Side-chain changes in a minibinder designed against a bacterial SinR family protein

The target is a bacterial SinR family protein, or possibly one domain of it. The site spans a helical surface with acidic side chains at one end, neighbouring strands, a hydrophobic loop and the ends of the chain.

Target sequence: MSKIFLITYDLKEPGQDYSDLYEAIKGLGDWQHPLESVWMVKVNDFIVAQNIYDTLRPQIDENDLLFIVDITDRNRQGWLSKTVWTWLNKE

Starting minibinder, 79 residues: LKGVESFIETNTLGIPEQLILLKKLTKKVIKNGGKSKKEVKEVINLAEEIVQSLKSLGKMTKFYIKLKKKEEAKKKKNN

Predicted complex (target, then binder):
């Protein structure tokens, strides 16, 4: 019914204003930001990684790196806050 | 700009399908008198998903307008 995407990046200009990138990520859907360079978003089932990529790519520089993967119902494990795990496992 | 437009359009295609499904699931809950916890949970979760889809449209529309204003400012400077 909905999908969960992991979004990760490597931004090459620390201290540069990436506020448009963050605004775009937060606009995709319900979100968590569990690691400095990693976001998780819940999106409509019609959304695919390409849609997210096309939305976010213009908000970063050509030297920056961006990776997006669908983690819906995948085997997941990590050391994260209870809040994040509750959000991930809420169906 | 095109990515944001495409995201908005795709999200709005999904919302009618979510509503059709919500109607179907709600009818099942009413028919069974709310006795199936699974069916009740499905309705509640889907309703919450629809709320999030609507919130995303609002946020992305605001972001789209912001990007449009930036694009118009660039055209004035370049001419």
């Amino acid at each position: 019914m909905s999908k969960i995407f992991l979004i990760t990046y490597d931004l090459k200009e620390p201290g540069q204003d990436y506020s448009d990138l963050y605004e775009a990520i937060k606009g995709l859907g319900d979100w968590q930001h569990p690691l400095e360079s990693v976001w998780m978003v819940k999106v409509n089932d019609f959304i695919v990684a390409q849609n997210i990529y096309d939305t976010l790519r213009p908000q970063i520089d050509e030297n920056d790196l961006l990776f997006i993967v669908d983690i819906t119902d995948r085997n997941r494990q990590g050391w994260l806050s209870k809040t994040v795990w509750t959000w991930l496992n809420k169906e | 700009l095109k990515g944001v437009e495409s995201f908005i359009e795709t999200n709005t295609l999904g919302i009618p399908e979510q509503l059709i499904l919500l109607k179907k699931l709600t009818k099942k809950v009413i028919k069974n008198g709310g006795k199936s916890k699974k069916e009740v949970k499905e309705v509640i979760n889907l309703a919450e998903e629809i709320v999030q889809s609507l919130k995303s449209l609002g946020k992305m529309t605001k972001f789209y307008i912001k990007l449009k204003k930036k694009e118009e400012a660039k055209k004035k400077k370049n001419n």

All structures and binding effects described here are predicted, and none has been measured.

The binder initially meets the target with two helices. On the first, Phe7 rests against target Leu28 and Ile47, while Thr10, Leu13 and Glu17 gather around target Phe46. The second runs from the target's termini, past its Lys26 to Leu28 backbone, to its Asp20 and Glu23. Each design is made from, and compared with, the best one so far, called the working design. Changes always refer to the binder.

(1) Leu21Ile/Phe63Met is expected to reduce affinity. Ile21 gives up the contact of Leu21 with target Met1. On the second helix, the Phe63 ring lies across target Asp20, Glu23, Ala24 and Gln59, whereas methionine reaches only Glu23 and Ala24. The narrower side chain probably covers this surface less well, and gains elsewhere, such as Met60 against target Ala24, do not compensate.

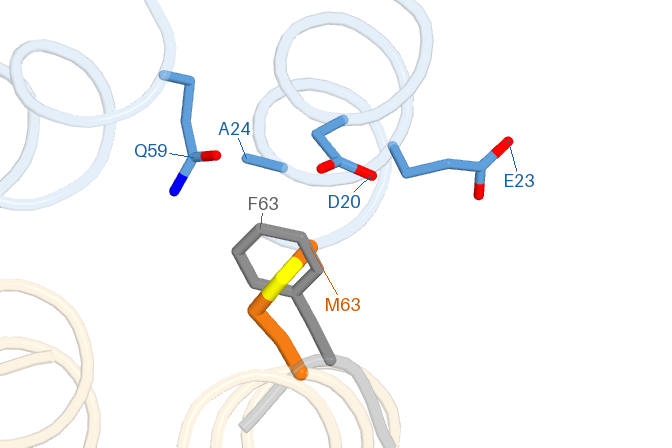
Phe63Met beside target Asp20, Glu23, Ala24 and Gln59, with the old side chain in gray, the new one in orange and target residues in blue. Dashes in these pictures mark polar contacts in a single prediction; the discussion ignores those that don't recur across predictions.

(2) With Phe7Met/Gln18Leu/Asn45Asp/Met60Asn, predicted affinity decreases sharply. The binder cannot be placed reliably, so its new contacts are unknown. The changes remove the ring on target Leu28 and Ile47 and the amide that hydrogen-bonds to target Asn44, and put a polar group beside target Gly27. Any of these could contribute.

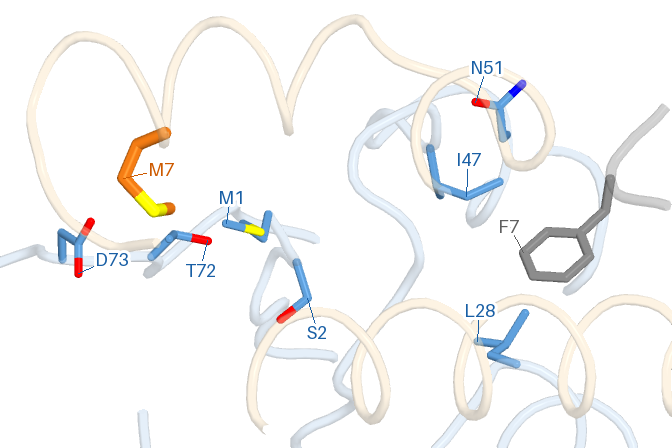
Phe7Met, overlaid on the working design's pose, with target residues including Leu28, Ile47 and Asn51.

(3) Glu17Arg/Asn45Glu/Glu49Arg/Met60Tyr is expected to be a much weaker binder, and no dependable complex emerges. Arg49 reverses the charge of a residue that lay against target Met1 and hydrogen-bonded to target Ser2. Tyrosine may also be too bulky where Met60 meets target Gly27.

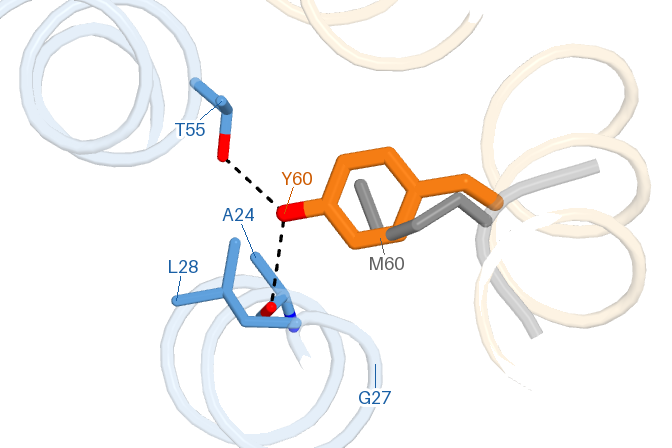
Met60Tyr with target Ala24, Gly27, Leu28 and Thr55.

(4) Gly3His/Lys59Thr/Met60Tyr/Lys66Tyr is far less likely to bind, by the model. Its position on the target is uncertain, leaving only the old contacts as a guide. Lys59 and Met60 sat against target Gly27, and Lys66 formed salt bridges with target Asp20 and Glu23 that tyrosine cannot make. Histidine also adds bulk where the Gly3 backbone bonded to target Thr55.

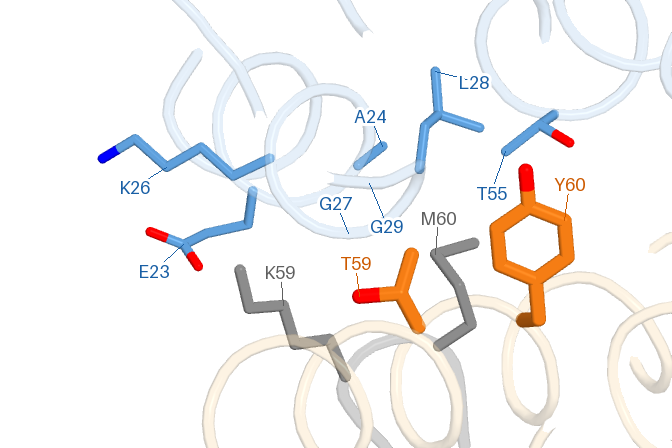
Met60Tyr and Lys59Thr near the target stretch from Lys26 to Gly29.

(5) Gly3Lys/Leu25Ile/Glu48Lys/Phe63Ser is expected to reduce affinity greatly, and yields no trustworthy binding geometry. Serine offers little of the surface that Phe63 spread over the target, and Lys48 turns a salt bridge with target Lys90 into a possible repulsion. Leu25 had no lasting contact to lose.

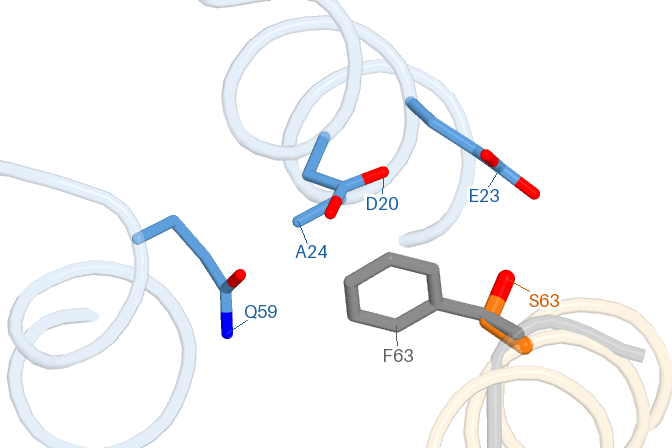
Phe63Ser, superimposed on the working design's pose, with target Asp20, Glu23, Ala24 and Gln59.

(6) Asn11Leu/Ser53Asp leaves predicted affinity essentially unchanged. Asp53 hydrogen-bonds to target Asn44, which serine only grazed, while Leu11 finds no stable partner. Elsewhere, Leu13 and Glu17 leave target Phe46, and Glu48 loses its salt bridge to target Lys90. Gains and losses appear to cancel, and the starting sequence remains the working design.

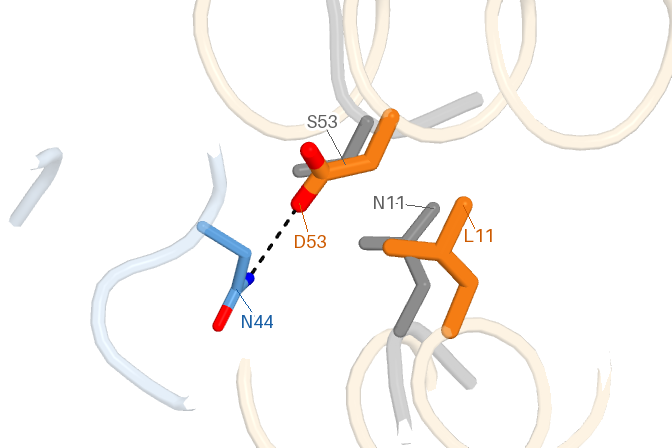
Asn11Leu and Ser53Asp with target Asn44.

(7) Asn11Leu/Glu49Asp is expected to enhance affinity. Asn11 only brushed target Asn44 and Ile47, but leucine here settles against target Phe46, a suitable partner for a nonpolar side chain. The shorter Asp49 trades a hydrogen bond to target Ser2 for one to the target's Met1 backbone. Ser53 gains a bond to target Asn44, although Leu13 and Glu17 again leave Phe46. Since Leu11 brings no net gain in design 6, the benefit cannot be assigned to it alone. Both changes enter the working design.

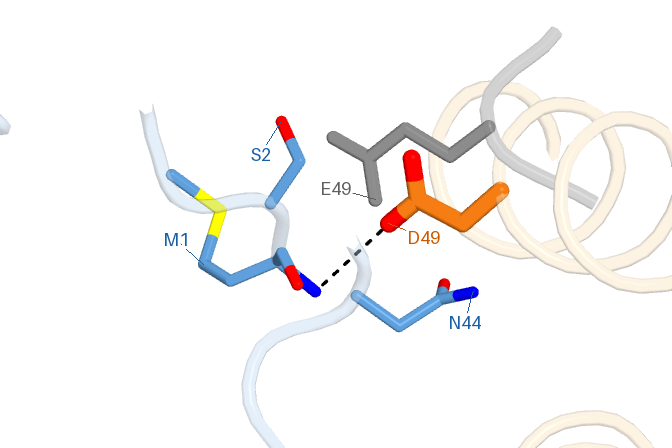
Glu49Asp with target Met1, Ser2 and Asn44.

(8) For Phe7Met/Thr10Ser/Ile15Lys/Asn45Asp, predicted affinity decreases steeply, and the complex is too uncertain to interpret. Phe7 lay on target Leu28, Ile47 and Asn51, Thr10 on target Phe46, and Ile15 at the fringe of that ring. Their replacements plausibly leave the first helix a poorer match for this largely hydrophobic patch.

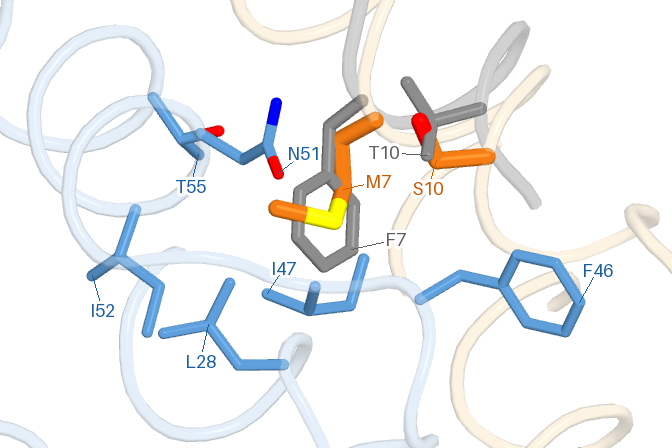
Phe7Met and Thr10Ser with target residues including Leu28, Phe46, Ile47 and Asn51.

(9) Glu5Lys/Lys27Glu is expected to bind about as well as the working design. Neither first-helix position holds a contact with the target before or after, which may be why the charge reversals are tolerated. They are not kept.

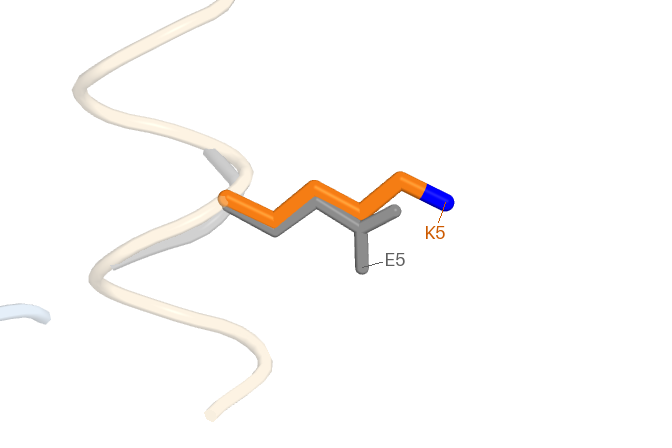
Glu5Lys, with no target residue near enough to be drawn.

(10) Phe63Asn/Lys66Asn is expected to be a weaker binder. Asn63 touches target Glu23 and hydrogen-bonds to its backbone, but lacks the ring's reach to target Asp20, Ala24 and Gln59. Neutral Asn66 loses the salt bridges to target Asp20 and Glu23. The new hydrogen bond seems a poor exchange for broad packing and complementary charge.

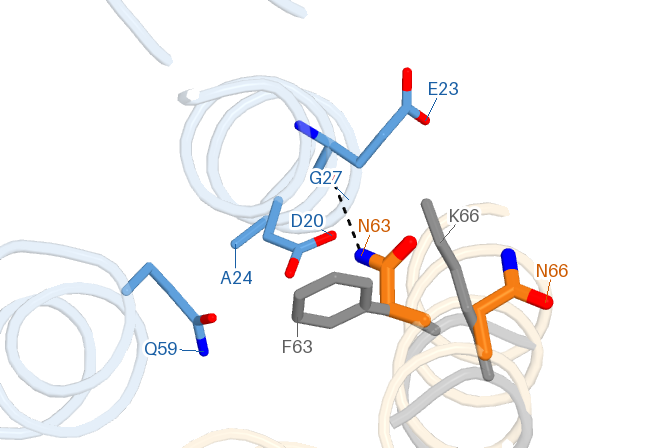
Phe63Asn and Lys66Asn with target Asp20, Glu23, Ala24, Gly27 and Gln59.

(11) Asn45Glu/Leu67Pro is less likely to bind, by the model. Both original residues were marginal to the interface, and the main losses occur elsewhere. Lys66 and Lys70 no longer pair with target Asp20, and Gly3 loses its backbone bond to target Thr55. Proline cannot donate a helical hydrogen bond and may distort the segment carrying those lysines.

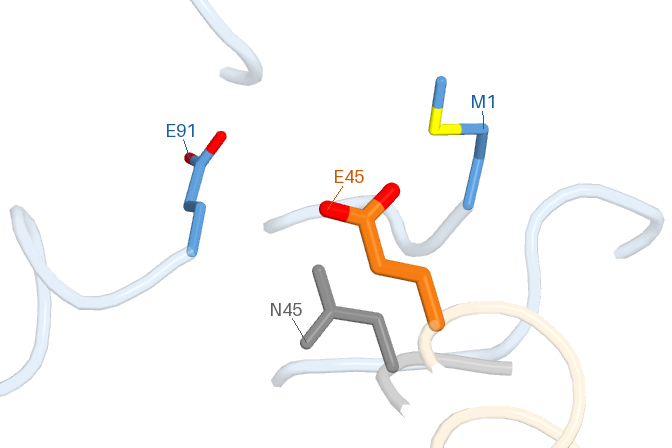
Asn45Glu with target Met1 and Glu91.

(12) With Thr10Val/Pro16Lys/Gln18Asp/Lys70Arg, predicted affinity increases greatly. Valine replaces the threonine hydroxyl with a methyl group and contacts target Ile47 as well as Phe46, consistent with a better match to the nonpolar loop. Asp18 leaves Phe46 but keeps the hydrogen bond to target Asn44, and Arg70 preserves the salt bridge to target Asp20. Lys16 has no stable contact, yet removing proline may regularize the first helix, where Leu13 and Glu17 return to Phe46 and Leu11 shifts to Asn44. The contributions cannot be separated, and all four changes are carried forward.

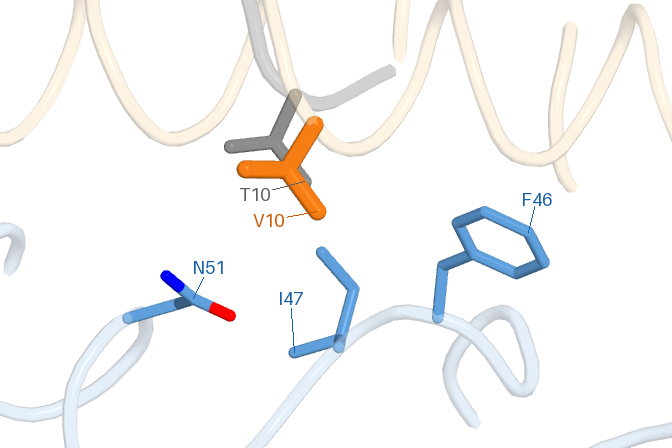
Thr10Val with target Phe46, Ile47 and Asn51.

(13) Phe7Ala/Leu11Ile/Lys59Asp/Phe63Trp is expected to be a far weaker binder than the new working design, and has no reliable placement. Alanine is probably too small to fill the space of Phe7 against target Leu28, Ile47 and Asn51. Aspartate cannot donate the hydrogen bond that Lys59 made to the target's Lys26 backbone. Whether tryptophan alone would fit at position 63 remains open.

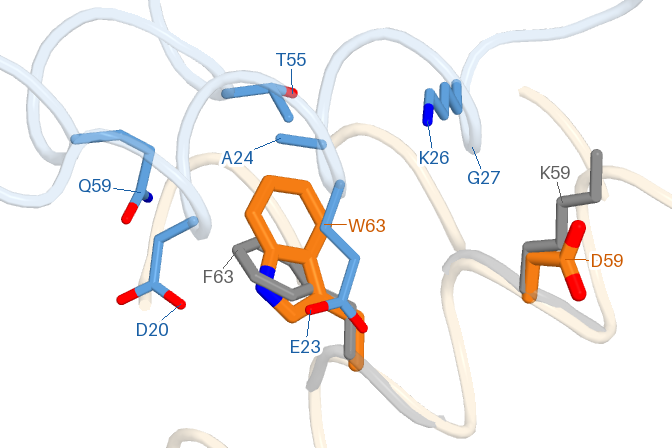
Phe63Trp and Lys59Asp, overlaid on the working design's pose, with target residues including Glu23, Ala24, Lys26 and Gly27.

(14) Asp18Glu/Asn45Ser/Ser53Asn/Phe63Leu is expected to reduce affinity. Glu18 still hydrogen-bonds to target Asn44, but Asn53 merely rests against it, and Ser45 loses the bond that Asn45 makes to target Glu91 in the working design. Leu63, like methionine earlier, covers only target Glu23 and Ala24, suggesting that hydrophobicity alone does not replace the flat ring.

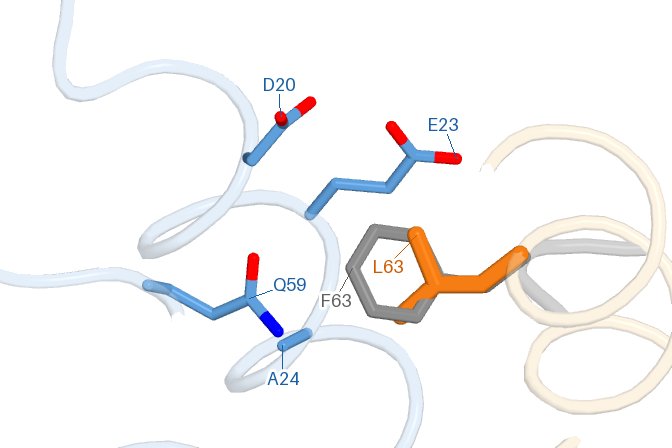
Phe63Leu with target Asp20, Glu23, Ala24 and Gln59.

(15) Phe7Val/Ser56Leu is much less likely to bind, by the model, and no credible arrangement is found. Short, branched valine probably cannot reach across target Leu28, Ile47 and Asn51. Ser56 hydrogen-bonded to the target backbone at Gly27 and Leu28, and leucine both removes its hydroxyl and adds bulk at this close approach. Either change could account for the result.

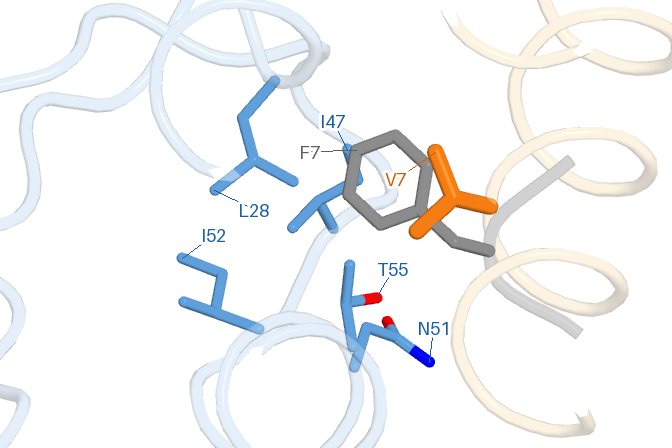
Phe7Val with target Leu28, Ile47, Asn51, Ile52 and Thr55.

(16) Phe7Val/Asp18Leu/Lys59Met/Phe63Gln brings a large decrease in predicted affinity, again without a dependable structure. The aromatic rings at positions 7 and 63 disappear together, as do the polar groups that bonded to target Asn44 and the target's Lys26 backbone. The loss may therefore be spread over both helices.

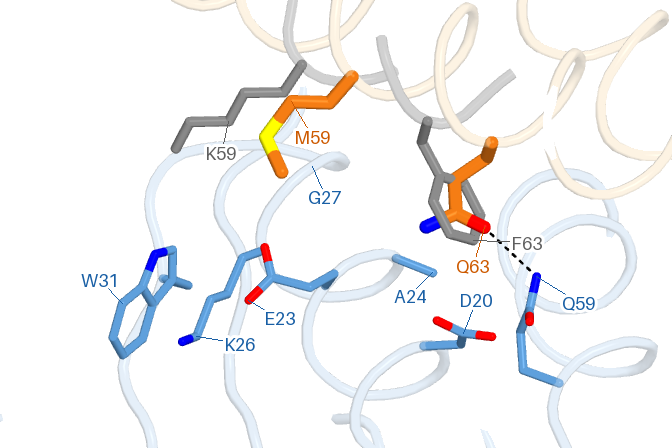
Phe63Gln and Lys59Met with target residues including Glu23, Ala24, Lys26 and Gly27.

(17) Leu21His/Leu46Val/Gln52Met/Lys66Thr is expected to reduce affinity substantially. Gln52 only skimmed target Asp30, whereas methionine lies on target Lys42, Val43 and Asn44. However, Thr66 forfeits the salt bridges to target Asp20 and Glu23, Val10 leaves target Ile47, and Leu13 leaves target Phe46. Binder positions 21 and 46 make little or no contact in either form. The lost charge pairing and loop packing apparently outweigh the new contacts.

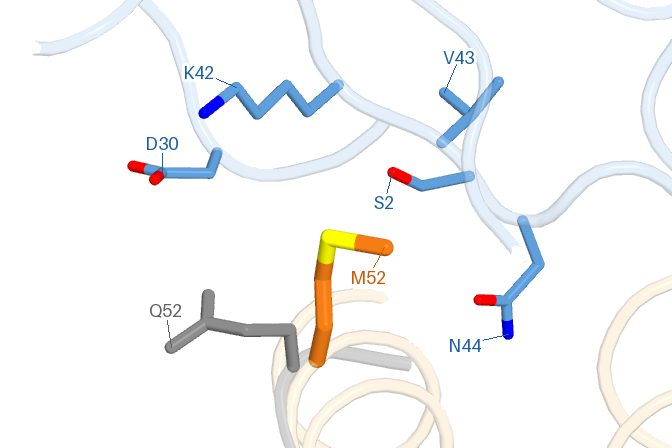
Gln52Met with target Ser2, Asp30, Lys42, Val43 and Asn44.

(18) Glu9Ile/Lys27Glu has no appreciable effect on predicted affinity. Neither position engages the target with its old or new side chain, so the added hydrophobic surface of Ile9 seems to go unused. The working design stands.

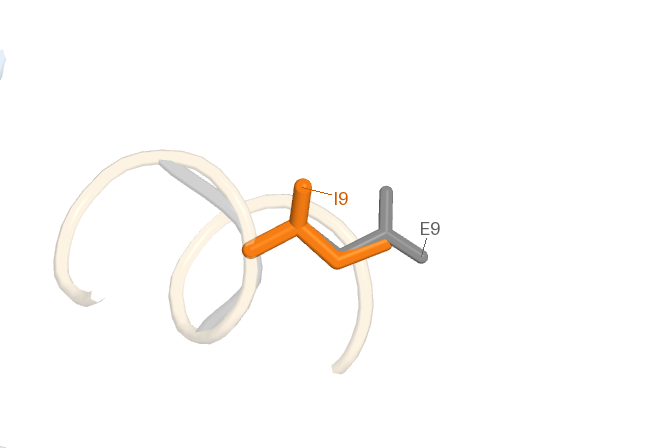
Glu9Ile, with no target residue close enough to appear.

The best design overall is design 12, which carries Thr10Val/Asn11Leu/Pro16Lys/Gln18Asp/Glu49Asp/Lys70Arg relative to the start. It is expected to be a much stronger binder than the starting design, and its interface is predicted with confidence.

Final sequence: LKGVESFIEVLTLGIKEDLILLKKLTKKVIKNGGKSKKEVKEVINLAEDIVQSLKSLGKMTKFYIKLKKREEAKKKKNN

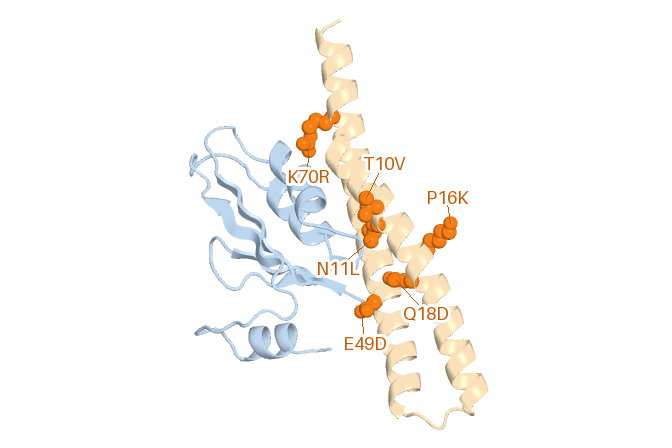
The final complex, with the target in pale blue, the binder in pale orange and side chains that differ from the start as orange spheres.

Against this target, the predictions favor a phenylalanine on each binder helix: Phe7 on target Leu28, Ile47 and Asn51, and Phe63 across target Asp20, Glu23, Ala24 and Gln59. Every design that replaces either has lower predicted affinity, although other changes always accompany the replacement. Around the target's Asn44, Phe46 and Ile47, the favored combination is nonpolar Val10, Leu11 and Leu13, on a helix without proline at position 16.

The predictions also favor short polar side chains for hydrogen bonding: Asp18 and Ser53 to target Asn44, Asn45 to target Glu91, Asp49 to the target's Met1 backbone, and Ser56 to its Gly27 and Leu28 backbone. Long, flexible Lys59 and Met60 cover target Gly27, and positive residues at binder positions 66 and 70 complement the target's acidic Asp20 and Glu23 patch.

The combinations that fare poorly argue against shrinking the aromatic residues, adding bulk at binder positions 56 or 60, removing the positive charge at 59 or 66, and placing proline in the second helix. The changes tried at binder positions 5, 9 and 27, outside the interface, make little predicted difference.